A nanobody against Pseudomonas DndE

The starting design is a nanobody that sits against the DNA sulfur modification protein DndE from Pseudomonas, mainly through its CDR2 and CDR3 loops. All structures and binding changes here are computational predictions, not experimental observations.

Target sequence: MIDRVRLTAAAKNQLITIKKRTGIVHYNSICRHAMCISLSASSDLVVERLSFSEGLEIDWSVLTGGNEELYINIIKASLGKEDVSEELLKDMATAHIHRGLSYIFSRPDNELFSSALLG

Starting nanobody: QVQLQESGGGLVQAGGSLRLSCAASGTILSTSKVGWYRQAPGKEREFVAAIIGRVVLLYADSVKGRFTISRDNAKNTVYLQMNSLKPEDTAVYYCAVGRRLSLDTEEYDYWGQGTQVTVSS

Backbone model:
């Protein structure tokens, strides 16, 4: 099961910047929105090997706002299959959060959180 | 009974492009782990790329940015688009299918016969 999510140093810096730009108080709220944005994206997810040196860790329970199983089930649904290894689920959650942070970071201030489309 | 048929190999000049296909019968590729592997003469078989389930892609560092894995669910076929080919890409390319979705690059149940790709300088 996923117990925590690790962010790279680059993703941590994006998160700090997004927090300043949006005024959102908690990193977990930003990361949760980032994950949802990435899950709604039409482009296929690319899983990469990441270095977490000088990054940040967030508990999965805190990140999901206590809805741990809900987000696991959403990730499984995106794959179209129930029989999925825990390692893949953890790496997908990590990858979605990183992609989502990159998407938000790249937006101008008036578009930091677009209307979410869940696909 | 699962059958995999690779096609699209051949001889190409360095810098050129080829598209490999892996067509399957007896299994549904859209919910499977599908991988491409290659084996050059005198070397061990190495991982190239995979598509895992509907949306997850994984690439070896040596091909990232040059190769793209994709799928046509209507044809039950997975493709490997190979651009900017180098002589080092010369190998027999195999497709493989696994029923369990994982990042383990060695966990596959069925293998194709392979297709030869030769990149000349």
């Amino acid at each position: 099961m996923i117990d925590r999510v690790r962010l790279t140093a680059a993703a941590k810096n994006q998160l700090i910047t997004i927090k300043k730009r949006t005024g959102i108080v908690h990193y977990n709220s930003i990361c949760r929105h980032a994950m949802c944005i990435s899950l709604s994206a039409s482009s296929d997810l690319v899983v990469e090997r990441l270095s977490f040196s000088e990054g940040l860790e967030i508990d999965w329970s805190v990140l999901t706002g206590g809805n741990e199983e809900l987000y696991i089930n959403i990730i499984k649904a995106s794959l179209g299959k129930e029989d999925v290894s825990e390692e893949l689920l953890k790496d997908m959650a990590t990858a979605h959060i990183h992609r989502g942070l990159s998407y938000i970071f790249s937006r101008p201030d008036n578009e930091l959180f677009s209307s979410a489309l869940l696909g | 009974q699962v059958q995999l048929q690779e096609s699209g190999g051949g001889l190409v000049q360095a810098g050129g492009s080829l598209r490999l296909s892996c067509a399957a019968s007896g299994t549904i590729l859209s919910t499977s782990k599908v991988g491409w592997y290659r084996q050059a003469p005198g070397k061990e078989r190495e991982f190239v790329a995979a598509i895992i389930g509907r949306v997850v892609l994984l690439y070896a560092d040596s091909v990232k940015g040059r190769f793209t894995i994709s799928r046509d669910n209507a044809k039950n076929t997975v493709y490997l688009q190979m651009n900017s080919l180098k002589p080092e890409d010369t190998a027999v390319y195999y497709c493989a299918v696994g029923r369990r979705l994982s990042l383990d690059t060695e966990e596959y149940d069925y293998w194709g016969q392979g297709t030869q790709v030769t990149v000349s300088s």

Numbering is sequential along each chain, and residues belong to the nanobody unless marked as the target's. In CDR2, V55 and L57 pair their backbones with the target loop carrying L45 and V47, while V56 rests against target V47, L79 and M92. In CDR3, L101 lies among target L79, K81 and V84, and L103 meets target L88 and D91. Framework K64 forms a salt bridge with target E48.

Trial 1, G53→S/V56→I/L57→F, scores far below the starting design. The variant cannot be placed reliably, so its contacts are unknown. All three mutations enlarge CDR2 residues, including L57, which lies against target D44 and V46. Crowding near the paired backbones is plausible, but no single mutation can be blamed.

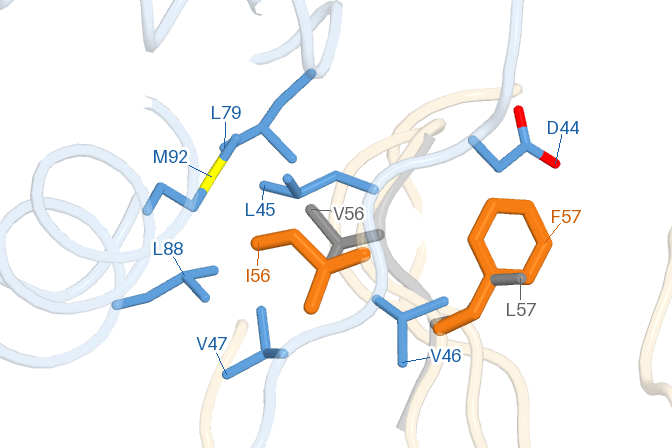
V56→I/L57→F is overlaid on the earlier pose near target D44, V46, V47 and M92, with old side chains gray, new ones orange and target residues blue. Each close-up shows one of several predicted models, with close polar atoms joined by dashes; the text counts only contacts that most of the models share.

Trial 2 makes G53→A/R100→L/L101→Y, and predicted binding is greatly reduced. Originally G53 grazes target L79, R100 leans on target S85, and L101 occupies a largely nonpolar patch. Tyrosine may fit that patch poorly, though the variant yields no dependable structure to check.

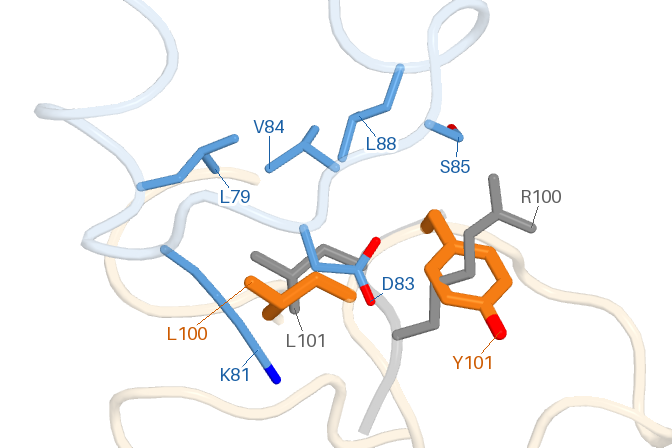
R100→L/L101→Y is overlaid on the earlier pose beside target L79, K81, V84 and S85.

Trial 3, L58→Y/R99→V/E107→D, comes out behind in the prediction. Beforehand, L58 touches target V47, the R99 backbone hydrogen-bonds to target K81, and E107 has no lasting partner. The new binding geometry is uncertain, and the contacts do not explain the loss.

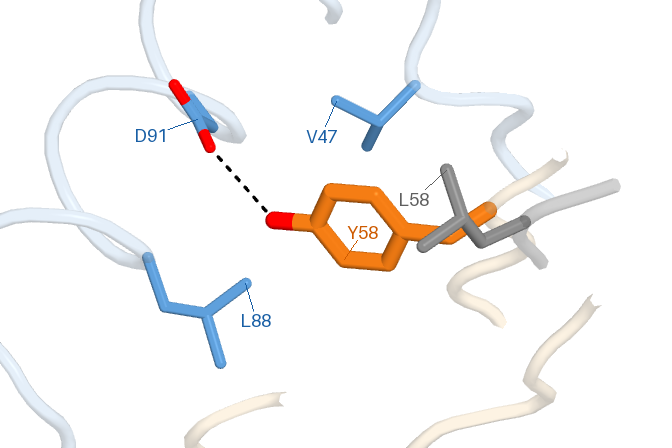
L58→Y is shown with target V47, L88 and D91.

In trial 4, L57→E alone makes predicted affinity decrease sharply. The leucine covers target D44 and V46 while its backbone bonds to target L45 and V47. No reliable pose emerges for glutamate, which probably sacrifices nonpolar contact and brings a negative charge too near target D44.

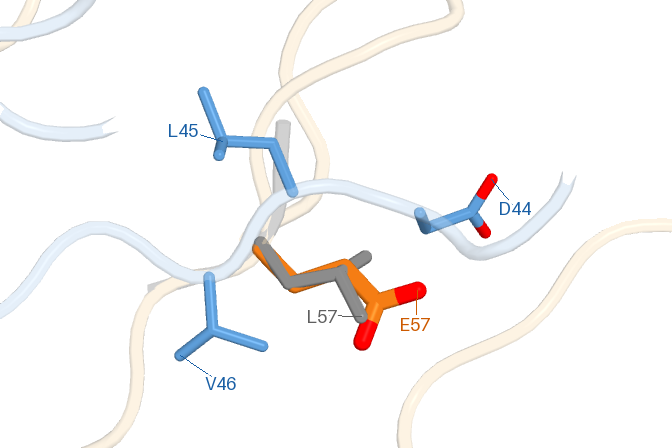
L57→E is overlaid on the earlier pose beside target D44, L45 and V46.

Trial 5, R100→E, scores far below the starting design. Arginine lies against target S85, near the acidic target D83. Reversing the charge could turn attraction into repulsion, although the model cannot settle on where this variant sits.

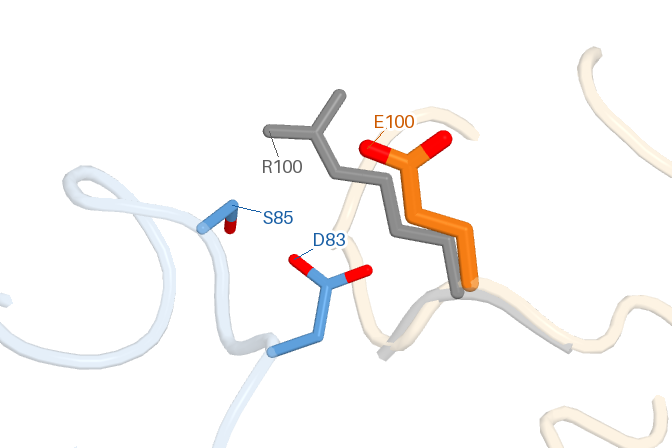
R100→E is shown with target D83 and S85.

Trial 6 combines R54→N/R100→Y and gives a much poorer predicted binder, with no trustworthy placement. R54 had contacted target L79 and G80, and R100 target S85. Losing positive charge beside an acidic surface may hurt, which would fit all three replacements of R100, but only glutamate is tested alone.

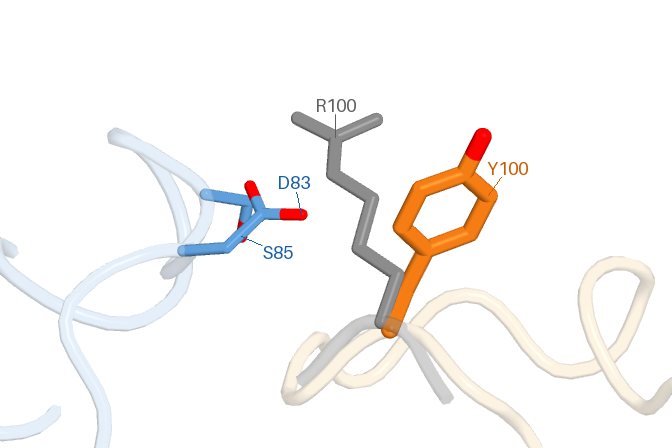
R100→Y is overlaid on the earlier pose near target D83 and S85.

With R99→L/L103→Y in trial 7, predicted binding is improved. L99 keeps the backbone hydrogen bond to target K81, which needs no particular side chain. Y103 retains leucine's contacts with target L88 and D91, reaches target E87 and adds a hydrogen bond to target D91. A ring tipped with a hydroxyl seems suited to this partly nonpolar, partly acidic helix, though the two mutations are not separated. Elsewhere, V55 trades its backbone bond to target L45 for packing against target L45 and M92, and R54 loses its backbone bond to target L79 and its contact with target G80. This variant becomes the running best.

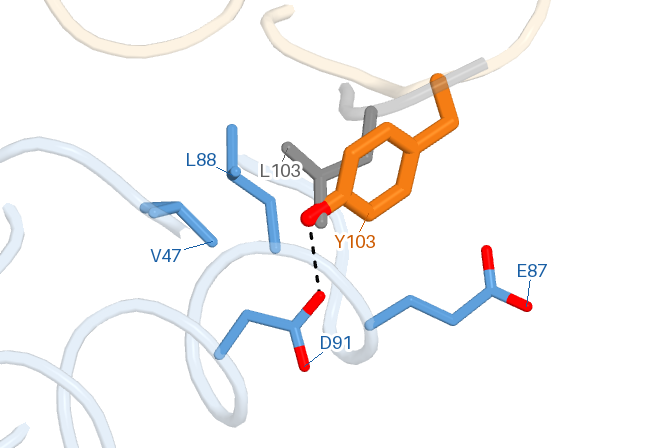
L103→Y is shown with target V47, E87, L88 and D91.

Trial 8, T31→E/V55→L, falls far behind the running best in the prediction. T31 had rested on target G80, and V55 among target L45, L79 and M92. Leucine may crowd that space, or the added negative charge may be unwelcome; without a credible pose, both remain guesses.

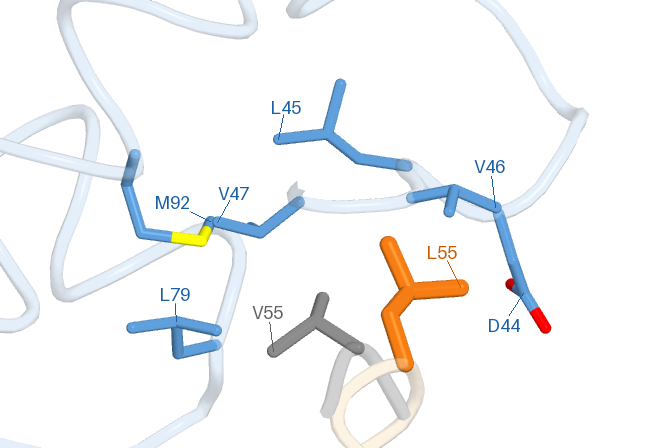
V55→L is overlaid on the earlier pose near target L45, L79 and M92.

Trial 9 introduces I52→R/L101→I, and predicted affinity decreases steeply. I52 had only brushed target L88, whereas L101 combined side-chain packing with backbone bonds to target D83 and S85. The new arrangement is unresolved. A charge near target L88, or branching closer to the backbone at position 101, could each be costly.

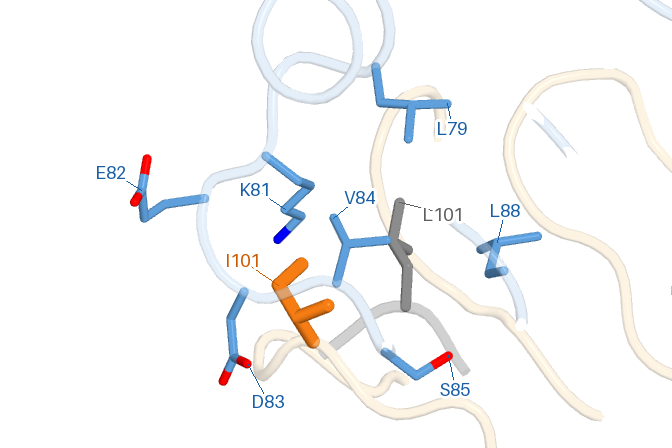
L101→I is overlaid on the earlier pose among target L79, K81, D83, V84 and S85.

Trial 10, T31→V/S102→G, scores far below the running best and gives no convincing complex. The old contacts are modest: T31 meets target G80, and S102 skims target S85 and L88. They hardly explain so large a loss, although glycine might loosen CDR3 between L101 and Y103.

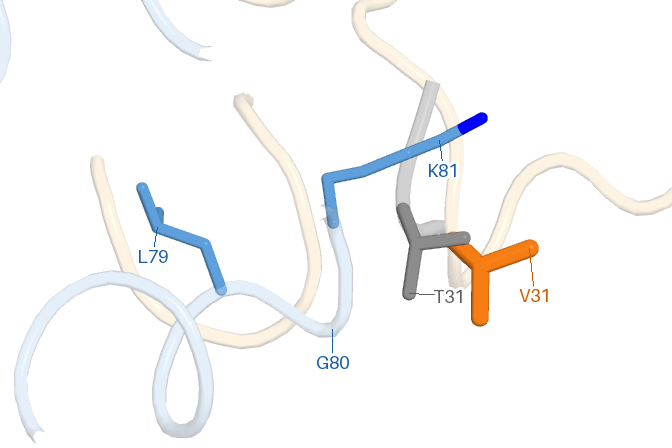
T31→V is shown with target L79, G80 and K81.

In trial 11, L101→S leaves predicted binding greatly reduced. Leucine had filled the space between target L79, K81 and V84. Serine's placement is uncertain, but it is probably too small and polar to do the same. Alongside the tyrosine and isoleucine variants, this suggests that both shape and nonpolar character matter here.

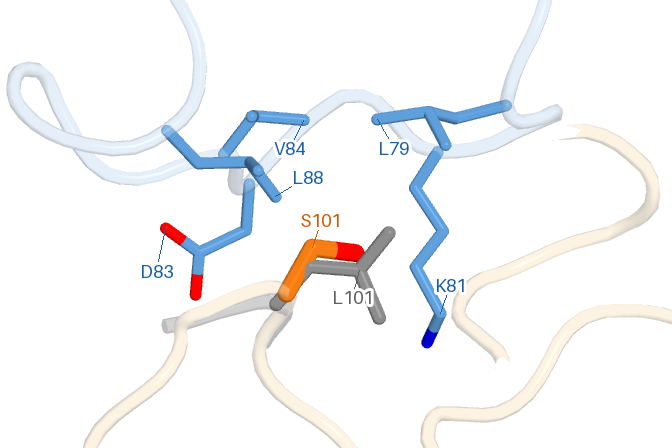
L101→S is shown with target L79, K81 and V84.

Trial 12 makes V55→N, and predicted affinity increases substantially. Valine's packing against target L45, L79 and M92 gives way to a hydrogen bond with target S78 and a restored backbone bond with target L45. Neighboring R54 regains its backbone bond to target L79, packs against it and bonds to the backbone of target A77, while V56 loses contact with target V47. A compact polar residue apparently lets CDR2 form hydrogen bonds worth more than the lost packing. N55 joins L99 and Y103 in the running best.

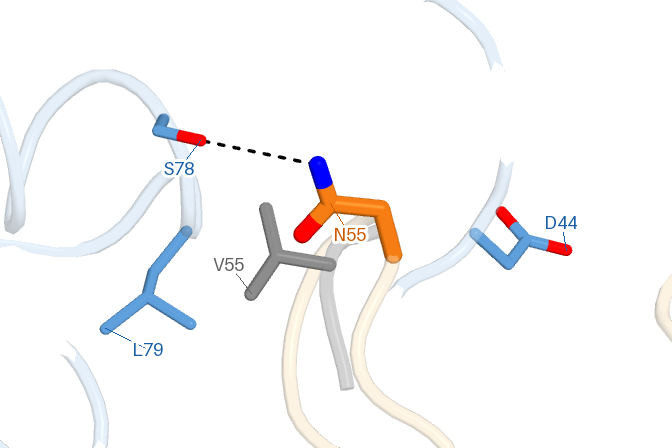
V55→N is shown near target D44, S78 and L79, with the old binder overlaid on the new pose.

Trial 13, S32→N/L58→K/T105→E, comes out ahead in the prediction. Where serine scarcely reached target K81, N32 hydrogen-bonds to it. K58 keeps leucine's contact with target V47, presumably through its hydrocarbon stem, and position 105 has no persistent contact before or after. V56 also gains contact with target L45. The new hydrogen bond is a plausible contributor, but it is not isolated. All three mutations are carried forward.

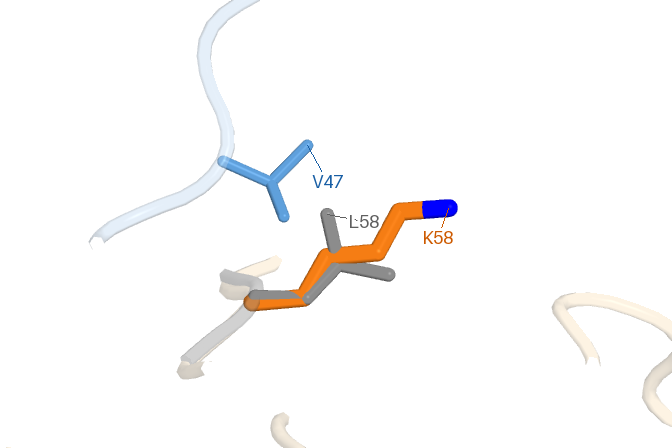
L58→K is shown with target V47.

Trial 14, T31→I/N55→G/Y103→L, produces a much poorer predicted binder. I31 loses threonine's contact with target G80. G55 keeps the backbone bond to target L45, but R54 loses its bonds to the backbone of target S78 and L79, and V56 leaves target L45. L103 picks up target V47 and M92 while giving up target E87 and the hydrogen bond to target D91. Added nonpolar contact seems not to repay the lost polar interactions, though the blame cannot be divided.

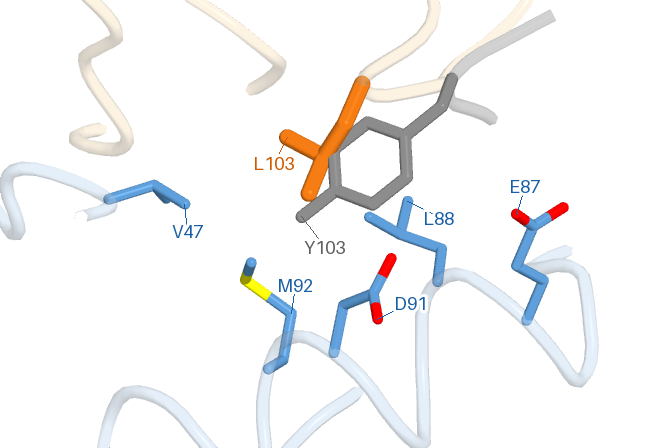
Y103→L is shown with target V47, E87, L88, D91 and M92.

After N55→R/V56→G in trial 15, predicted binding is sharply reduced. N55 had paired with the backbone of target L45, and V56 had nestled against target L45 and M92. The variant has no well-defined pose. Arginine may be too bulky here, while glycine removes the neighboring nonpolar side chain.

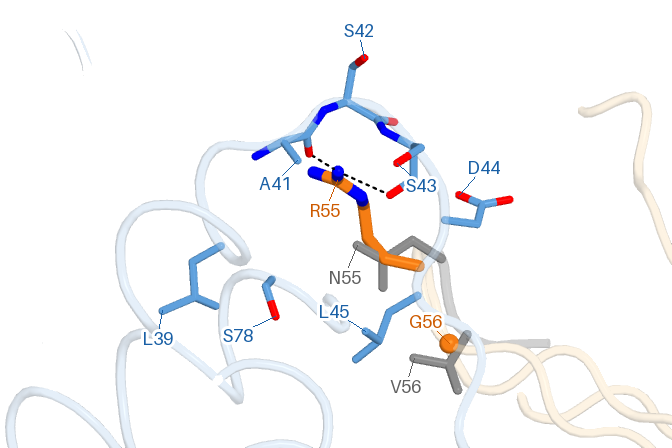
N55→R/V56→G is shown with target S43, D44, L45 and S78.

Trial 16, L57→I/L101→M/Y103→N, scores far below the running best. I57 keeps its backbone bonds but loses target V46. M101 touches the same patch as leucine yet loses the backbone bond to target D83. N103 still hydrogen-bonds to target D91 but no longer packs against it. In CDR1, the N32 bond to target K81 gives way to one from the T31 backbone. Several small losses of fit may add up.

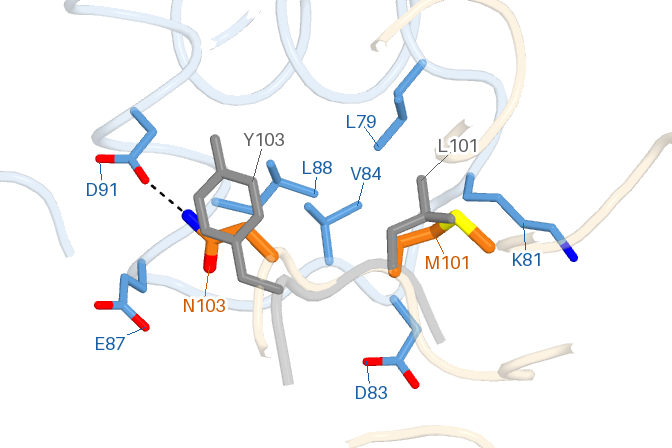
L101→M/Y103→N is shown with target L79, K81, D83, V84, E87, L88 and D91.

The overall best is the trial 13 design, carrying S32→N/V55→N/L58→K/R99→L/L103→Y/T105→E. It is a far better predicted binder than the start, with a confidently modelled interface.

Final nanobody: QVQLQESGGGLVQAGGSLRLSCAASGTILSTNKVGWYRQAPGKEREFVAAIIGRNVLKYADSVKGRFTISRDNAKNTVYLQMNSLKPEDTAVYYCAVGLRLSYDEEEYDYWGQGTQVTVSS

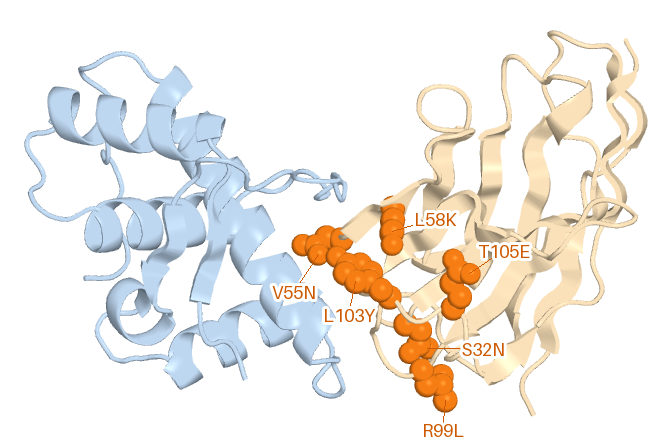
The final complex shows the target in pale blue and the nanobody in pale orange, with side chains that differ from the start as orange spheres.

Against DndE, the predictions favor backbone pairing supported by closely fitted side chains. In CDR2, that means leucine at 57 along target D44 to V47, valine at 56 against target L45 and M92, and asparagine at 55, the only improvement isolated by a single mutation. Beside it, R54 bonds to the backbone of target A77 to L79. In CDR3, they favor leucine at 101 among target L79, K81 and V84, and the better designs carry tyrosine at 103, which both packs and hydrogen-bonds at target D91.

Around this core, the favored design offers polar partners: N32 for target K81, and salt bridges from R100 to target D83, K64 to target E48 and D61 to target R49. The predictions argue most directly against glutamate at 57 or 100 and serine at 101. With less certainty, because the mutations come in groups, they also discourage enlarging G53, replacing T31, placing bulkier residues at 55 and swapping the fitted residues at 56, 57 and 101 even for similar nonpolar ones.